Interviewer: The target is a bacterial four helix bundle protein: MYSLKWHKNLSEEKWFNRSRGQQVLMIANELNRAKNHIVTGRTDSVNECYERAFELTDLTSSDPKWRGKLKELRRFREVLAMQYTAEKKDIRMNTLLYIHLIRLSAEASRLLFPAKTIPK

The starting binder is this nanobody: QLQLVETGGGLVKPGGSLRLSCVVSGFLVEFDFMAWVRQAPGKELEWVSTIMSSVDIIYYEDSVRGRFTISTDNAKNTLYLQMSSLKPEDTAVYYCARKNISSGSPYGFDDPWGQGTQVTVSS

The two are predicted to dock like this:
């Protein structure tokens, strides 16, 4: 299969069975990991995180659940590509990508914007 | 090694003020979601406030809005909670924590917490 370099065992069936929030959180995890690598100056590791994020984003764009937000996913991908090709990785741009992505899902947004109580 | 150390608690009269500090090592507070949470005796943990200073995101629980101010000193990698107009119901152990929503936890507080600092509001 040519389409997946990093997620070789991930089928469309498995991915599409996840909620929009779960899909957003898995992509967002790659941006959080990229942040840590930017801080430590490990540019190759940052690029690997972005490559994994591209794969999940492209798979997500094929999911019918996202038909009404496809423009937003394409914009996210465009800005991620600008960050990926940059020689110097801008940590503020990485943070803005992370926030923008999370805001695409109400489920994921609730995790950033706090619950009133936290269970033990 | 992640370490968060809360200080600044104490005994204060109603209407008084305290400033809590949380000194962080192992990550940059500027680029993470940081939160204050509290726990009164016999009660569940309660979220108080959240900040991500790099993008100017700040939120407060309704009962503390207008009375508490969350902030960071990014050069010192330190999180603050300025509390004013304190009420007896603010009595709790206060913790700072990093919110990491990508861990898969519905509440995102999987990282180690600090030991907390006691705030007691009483006559």
């Amino acid at each position: 299969m040519y389409s997946l370099k990093w997620h070789k065992n991930l089928s469309e069936e498995k991915w599409f069975n996840r909620s929009r929030g779960q899909q957003v959180l898995m992509i967002a995890n790659e941006l959080n990991r990229a942040k840590n690598h930017i801080v430590t100056g490990r540019t190759d590791s940052v690029n690997e995180c972005y490559e994994r994020a591209f794969e999940l984003t492209d798979l997500t764009s094929s999911d019918p659940k996202w038909r009404g937000k496809l423009k937003e996913l394409r914009r996210f991908r465009e800005v991620l590509a600008m960050q990926y090709t940059a020689e110097k990785k801008d940590i503020r741009m990485n943070t803005l990508l992370y926030i923008h992505l999370i805001r695409l899902s109400a489920e994921a947004s609730r995790l950033l914007f706090p619950a009133k109580t936290i269970p033990k | 090694q992640l370490q968060l150390v809360e200080t600044g608690g104490g005994l204060v009269k109603p209407g008084g003020s305290l400033r809590l500090s949380c000194v962080v090592s192992g990550f940059l507070v500027e680029f993470d979601f940081m939160a204050w949470v509290r726990q009164a005796p016999g009660k569940e943990l309660e979220w108080v406030s959240t900040i991500m200073s790099s993008v100017d995101i700040i939120y407060y629980e309704d009962s503390v809005r207008g009375r508490f101010t969350i902030s960071t000193d990014n050069a010192k990698n330190t999180l603050y909670l300025q509390m004013s107009s304190l009420k007896p119901e603010d009595t709790a152990v206060y913790y700072c924590a990093r919110k990491n929503i990508s861990s898969g936890s519905p509440y995102g507080f999987d990282d180690p917490w600090g030991q907390g600092t006691q705030v007691t509001v009483s006559s």

All structures and binding outcomes here are computed predictions, not laboratory measurements.

How does F33N+I101A fare?

Designer: It ranks worse. In the parent, Phe33 in CDR1 and Ile101 in CDR3 both rest against target Tyr98 and Leu112. Smaller replacements probably cover this hydrophobic patch poorly, though the candidate's placement is uncertain.

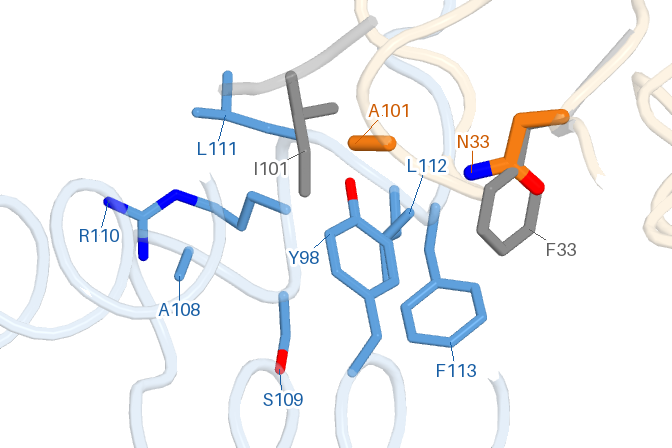
F33N+I101A near target Tyr98 and Leu112, with old side chains gray, new ones orange and target residues blue. Only one of the repeated predictions is pictured each time, with dashes for its possible hydrogen bonds; the description keeps to bonds found in a majority of the models.

Interviewer: What about D32W+F33A?

Designer: The calculation disfavors it. The edits remove the charge pairing with target Lys35 and the ring covering target Tyr98, Ile99 and Leu112. No reliable arrangement emerges, and either loss could matter.

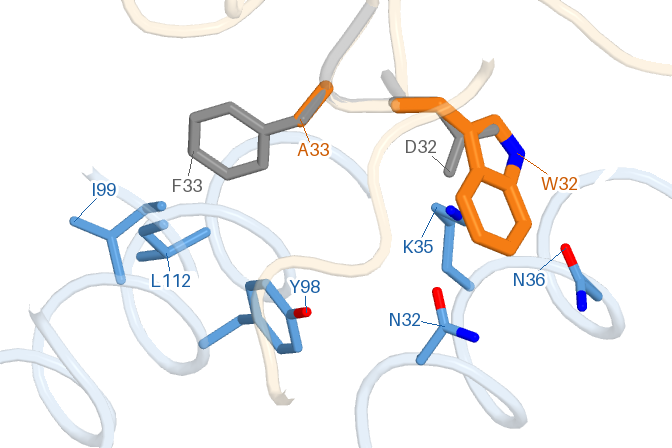
D32W+F33A beside target Lys35, Tyr98, Ile99 and Leu112.

Interviewer: And M52Q+G104L?

Designer: This ranks better and becomes the parent. In CDR2, Gln52 keeps methionine's contact with target Thr95. In CDR3, Gly104 has no stable partner, whereas leucine reaches target Gly21, Gln22, Leu25, Glu107 and Ala108. That added packing plausibly helps, although the edits are not separated. Binder Ile101 also trades target Leu112 for Asn32.

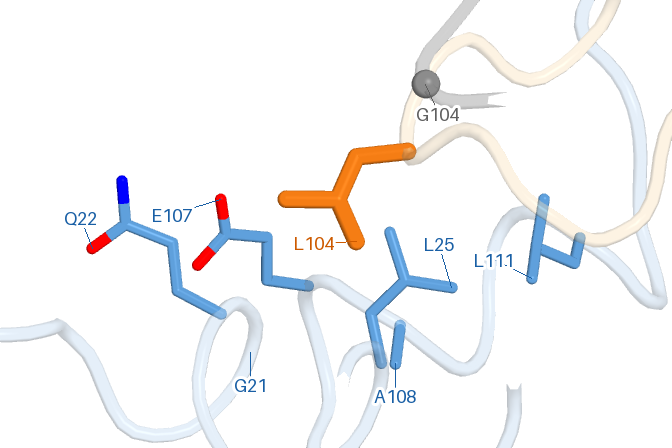
G104L with target Gly21, Gln22, Leu25, Glu107 and Ala108.

Interviewer: What does I101G+P106G do?

Designer: It is predicted to be severely damaging. Binder Ile101 meets target Asn32 and Tyr98, while binder Pro106 lies against target Pro114. Two glycines strip away those side chains and may loosen CDR3, but the resulting geometry is unclear.

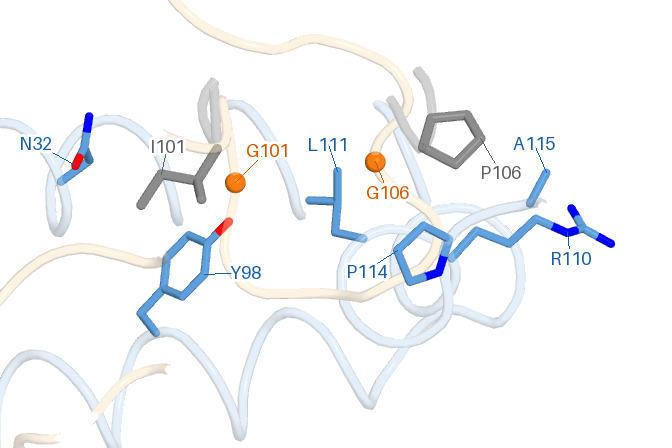
I101G+P106G near target Asn32, Tyr98 and Pro114.

Interviewer: How about F33Y+S105Y?

Designer: It is far inferior by the score, and cannot be placed reliably. Binder position 33 gains a hydroxyl at a hydrophobic patch, and binder Ser105, which grazes target Leu111, becomes bulky. Buried polarity or crowding could be responsible.

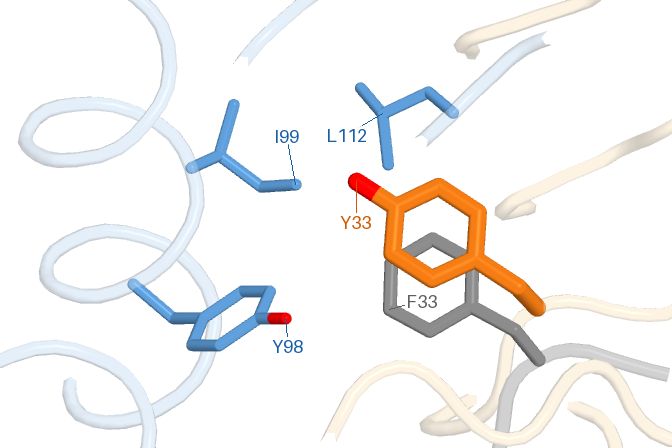
F33Y with target Tyr98, Ile99 and Leu112.

Interviewer: And S54D+I57V, in CDR2?

Designer: That ranks much worse. Binder Ser54 brushes target Arg92 and Thr95, and binder Ile57 leans on target Ile99. An acid near arginine looks reasonable and valine is a modest trim, so without a trustworthy structure, the contacts leave this unexplained.

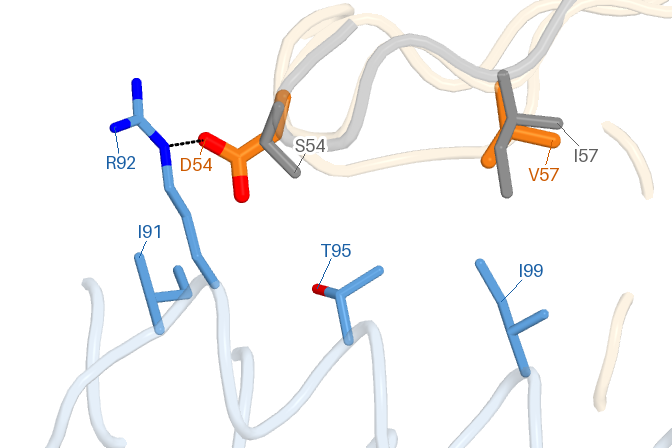
S54D+I57V near target Arg92, Thr95 and Ile99.

Interviewer: What happens with S102N+Y107D?

Designer: By the model, it is less likely to bind. Binder Ser102 makes only glancing contacts, but binder Tyr107 lies along the target's tail at Pro114, Ala115, Ile118 and Pro119. Aspartate probably suits that nonpolar stretch poorly, though its position is unresolved.

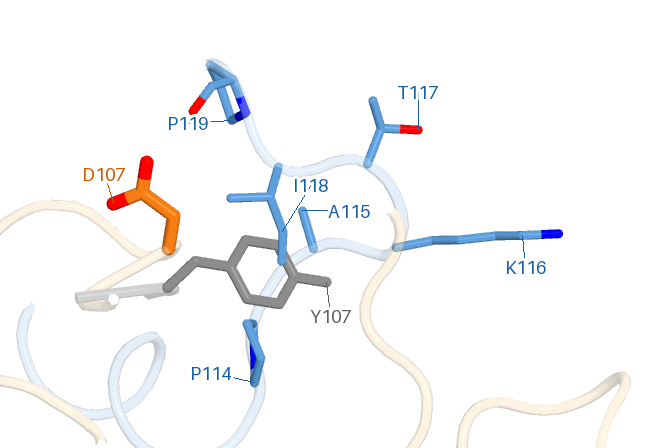
Y107D beside target Pro114 through Pro119.

Interviewer: Take L28D+I101M+S103R.

Designer: It is disfavored, with no dependable docking. Binder Leu28 skims target Val39, and binder Ser103 skims target Leu25 and Leu111, so both charges could land by hydrophobic groups. Flexible methionine also replaces the branched side chain at target Tyr98. No single cause stands out.

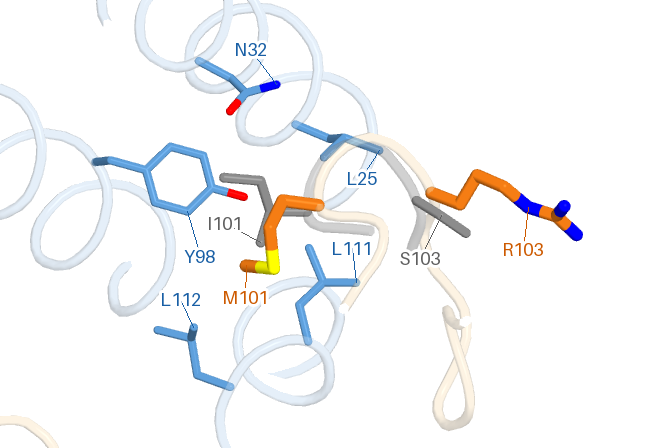
I101M+S103R with target Leu25, Asn32, Tyr98 and Leu111.

Interviewer: How does S102A+Y107N compare?

Designer: It ranks worse than the parent. Binder Ala102 still brushes target Asn29, but binder Asn107 loses tyrosine's hold on the tail, and binder Val37 and Phe109 let go of target Ile118. This suggests the aromatic ring helps keep the tail in place.

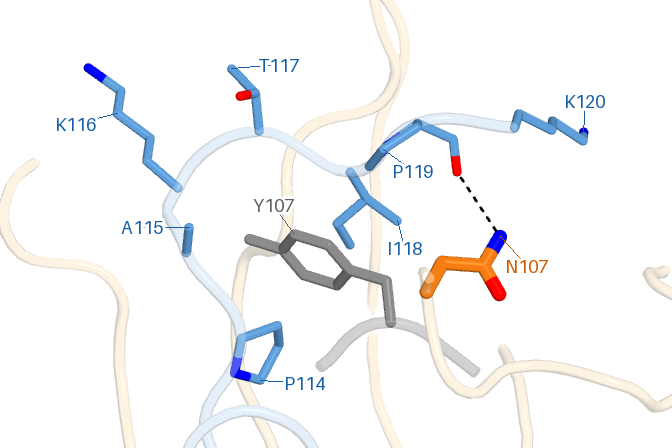
Y107N beside target Pro114 through Lys120.

Interviewer: What of I57A+I101V?

Designer: The calculation favors it, and both edits carry forward. Binder Val101 preserves the packing against target Asn32 and Tyr98, plus a backbone hydrogen bond to the latter. Binder Ala57 now hardly reaches target Ile99, and framework Glu46 loses a salt bridge to target Lys116. These contacts do not explain the gain.

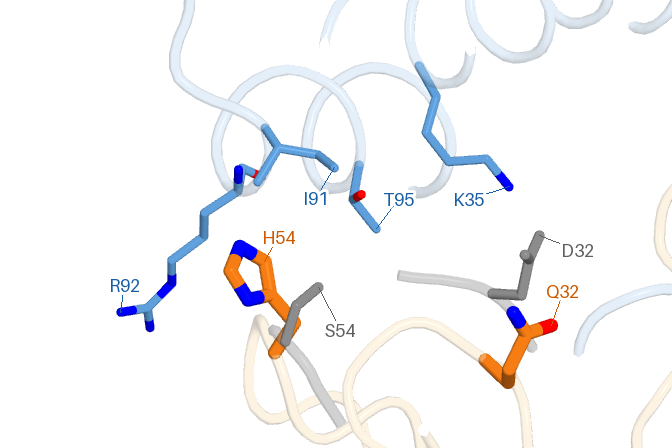
S54H+D32Q near target Lys35, Arg92 and Thr95.



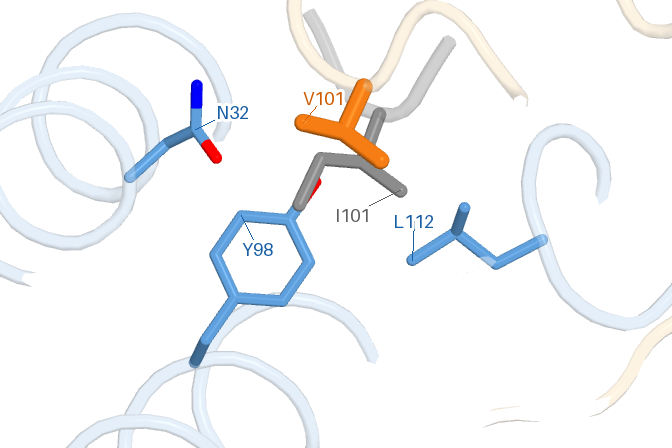
I101V with target Asn32, Tyr98 and Leu112.

Interviewer: And D32Q+S54H, which comes just before that candidate, on the earlier parent?

Designer: It is inferior by the score and is dropped. Glutamine cannot keep binder Asp32's salt bridge to target Lys35, and histidine adds bulk where serine just reaches target Arg92 and Thr95. With the placement in doubt, either might contribute.

Interviewer: Back on the parent carrying I57A+I101V, what does F33R do alone?

Designer: It is predicted to be highly damaging, and the complex becomes uncertain. Binder Phe33 sits against target Tyr98 and Ile99, a surface that presumably prefers a flat hydrophobic ring to a long, charged chain. Here the loss belongs to one edit.

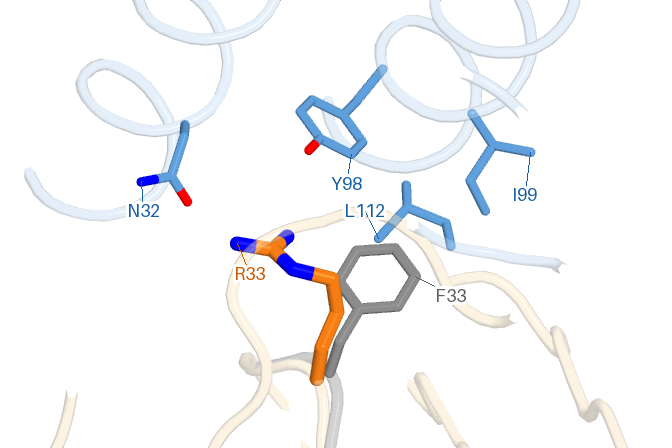
F33R near target Asn32, Tyr98, Ile99 and Leu112.

Interviewer: And S105D?

Designer: It is superior by the score and joins the parent. Serine's faint contact with target Leu111 disappears, and aspartate finds no lasting partner. Neighboring binder Leu104 picks up target Ala108 again, so the benefit may come indirectly through loop shape.

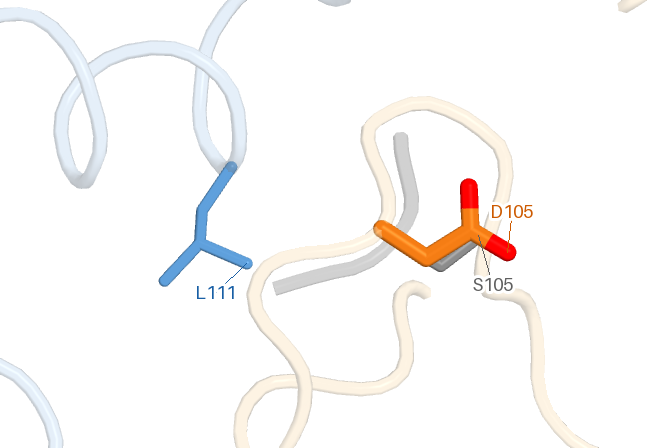
S105D beside target Leu111.

Interviewer: How does F31Y+S102N+G108K do?

Designer: It is predicted to be advantageous, so all three are kept. In CDR1, Tyr31 retains the backbone hydrogen bond to target Lys35 and the contact with Ile91, while adding target Val39. Binder Asn102 touches the target only lightly, and binder Lys108 has no steady partner. Tyrosine's reach is a possible reason, but it is not isolated.

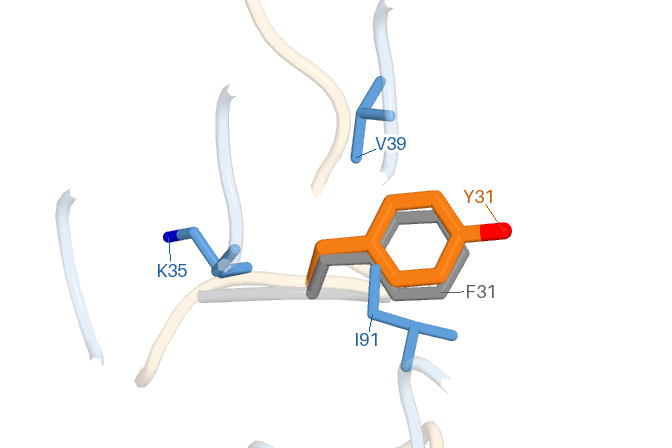
F31Y with target Lys35, Val39 and Ile91.

Interviewer: What about D32E+I58T+F109Y?

Designer: It is predicted to be tolerated, ranking about level, so the parent stays. Binder Glu32 keeps the salt bridge to target Lys35, suggesting either acid serves. Binder positions 58 and 109 make no persistent contact before or after.

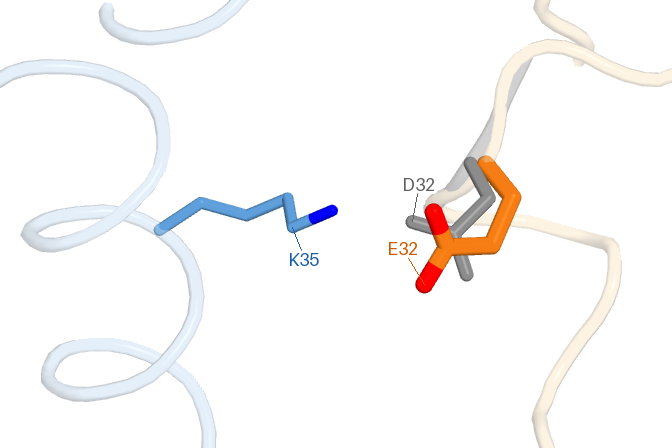
D32E beside target Lys35.

Interviewer: And Y31F+L104G?

Designer: By the model, this is far less likely to bind. Binder Phe31 gives up target Val39, and binder Gly104 merely grazes target Leu25 and Leu111 in place of leucine's broad packing. New backbone hydrogen bonds from binder Trp47 and Val101 apparently do not compensate. Leucine's loss looks larger, though both change together.

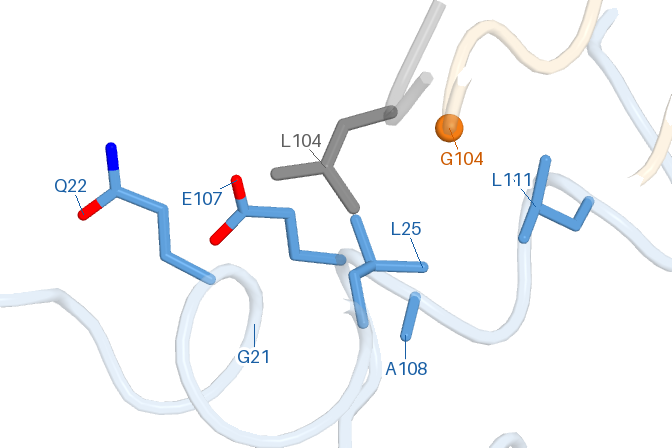
L104G with target Gly21, Gln22, Leu25, Glu107 and Ala108.

Interviewer: Which design is best overall?

Designer: The one carrying F31Y+M52Q+I57A+I101V+S102N+G104L+S105D+G108K. It ranks far better than the start, with moderate confidence in its predicted interface: QLQLVETGGGLVKPGGSLRLSCVVSGFLVEYDFMAWVRQAPGKELEWVSTIQSSVDAIYYEDSVRGRFTISTDNAKNTLYLQMSSLKPEDTAVYYCARKNVNSLDPYKFDDPWGQGTQVTVSS

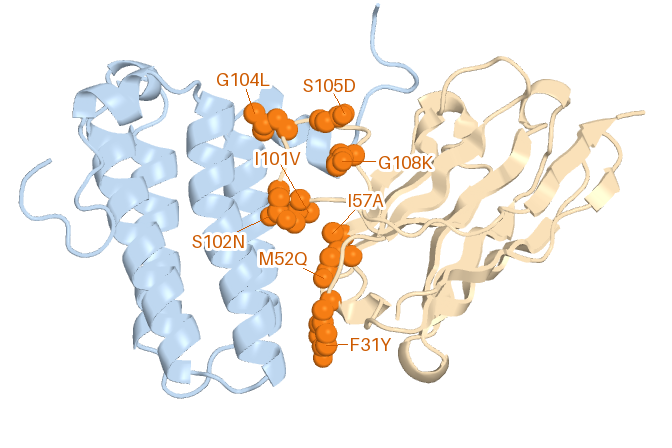
The whole final complex, with the target pale blue, the binder pale orange and side chains that differ from the start as orange spheres.

Interviewer: What does this target want from a binder?

Designer: The predictions favor hydrophobic cover for the target's helices: binder Phe33 on target Tyr98, Ile99 and Leu112, a branched valine or isoleucine at binder position 101, and binder Leu104 by target Leu25 and Ala108. They also favor an acid at binder position 32 for target Lys35, binder Tyr31 against target Val39 and Ile91, and binder Pro106 and Tyr107 along the tail.

They disfavor arginine at binder position 33. On the weaker evidence of combined edits, they also argue against other replacements of Phe33, glycine at binder positions 101, 104 or 106, small polar residues at 107, and aspartate or histidine at 54.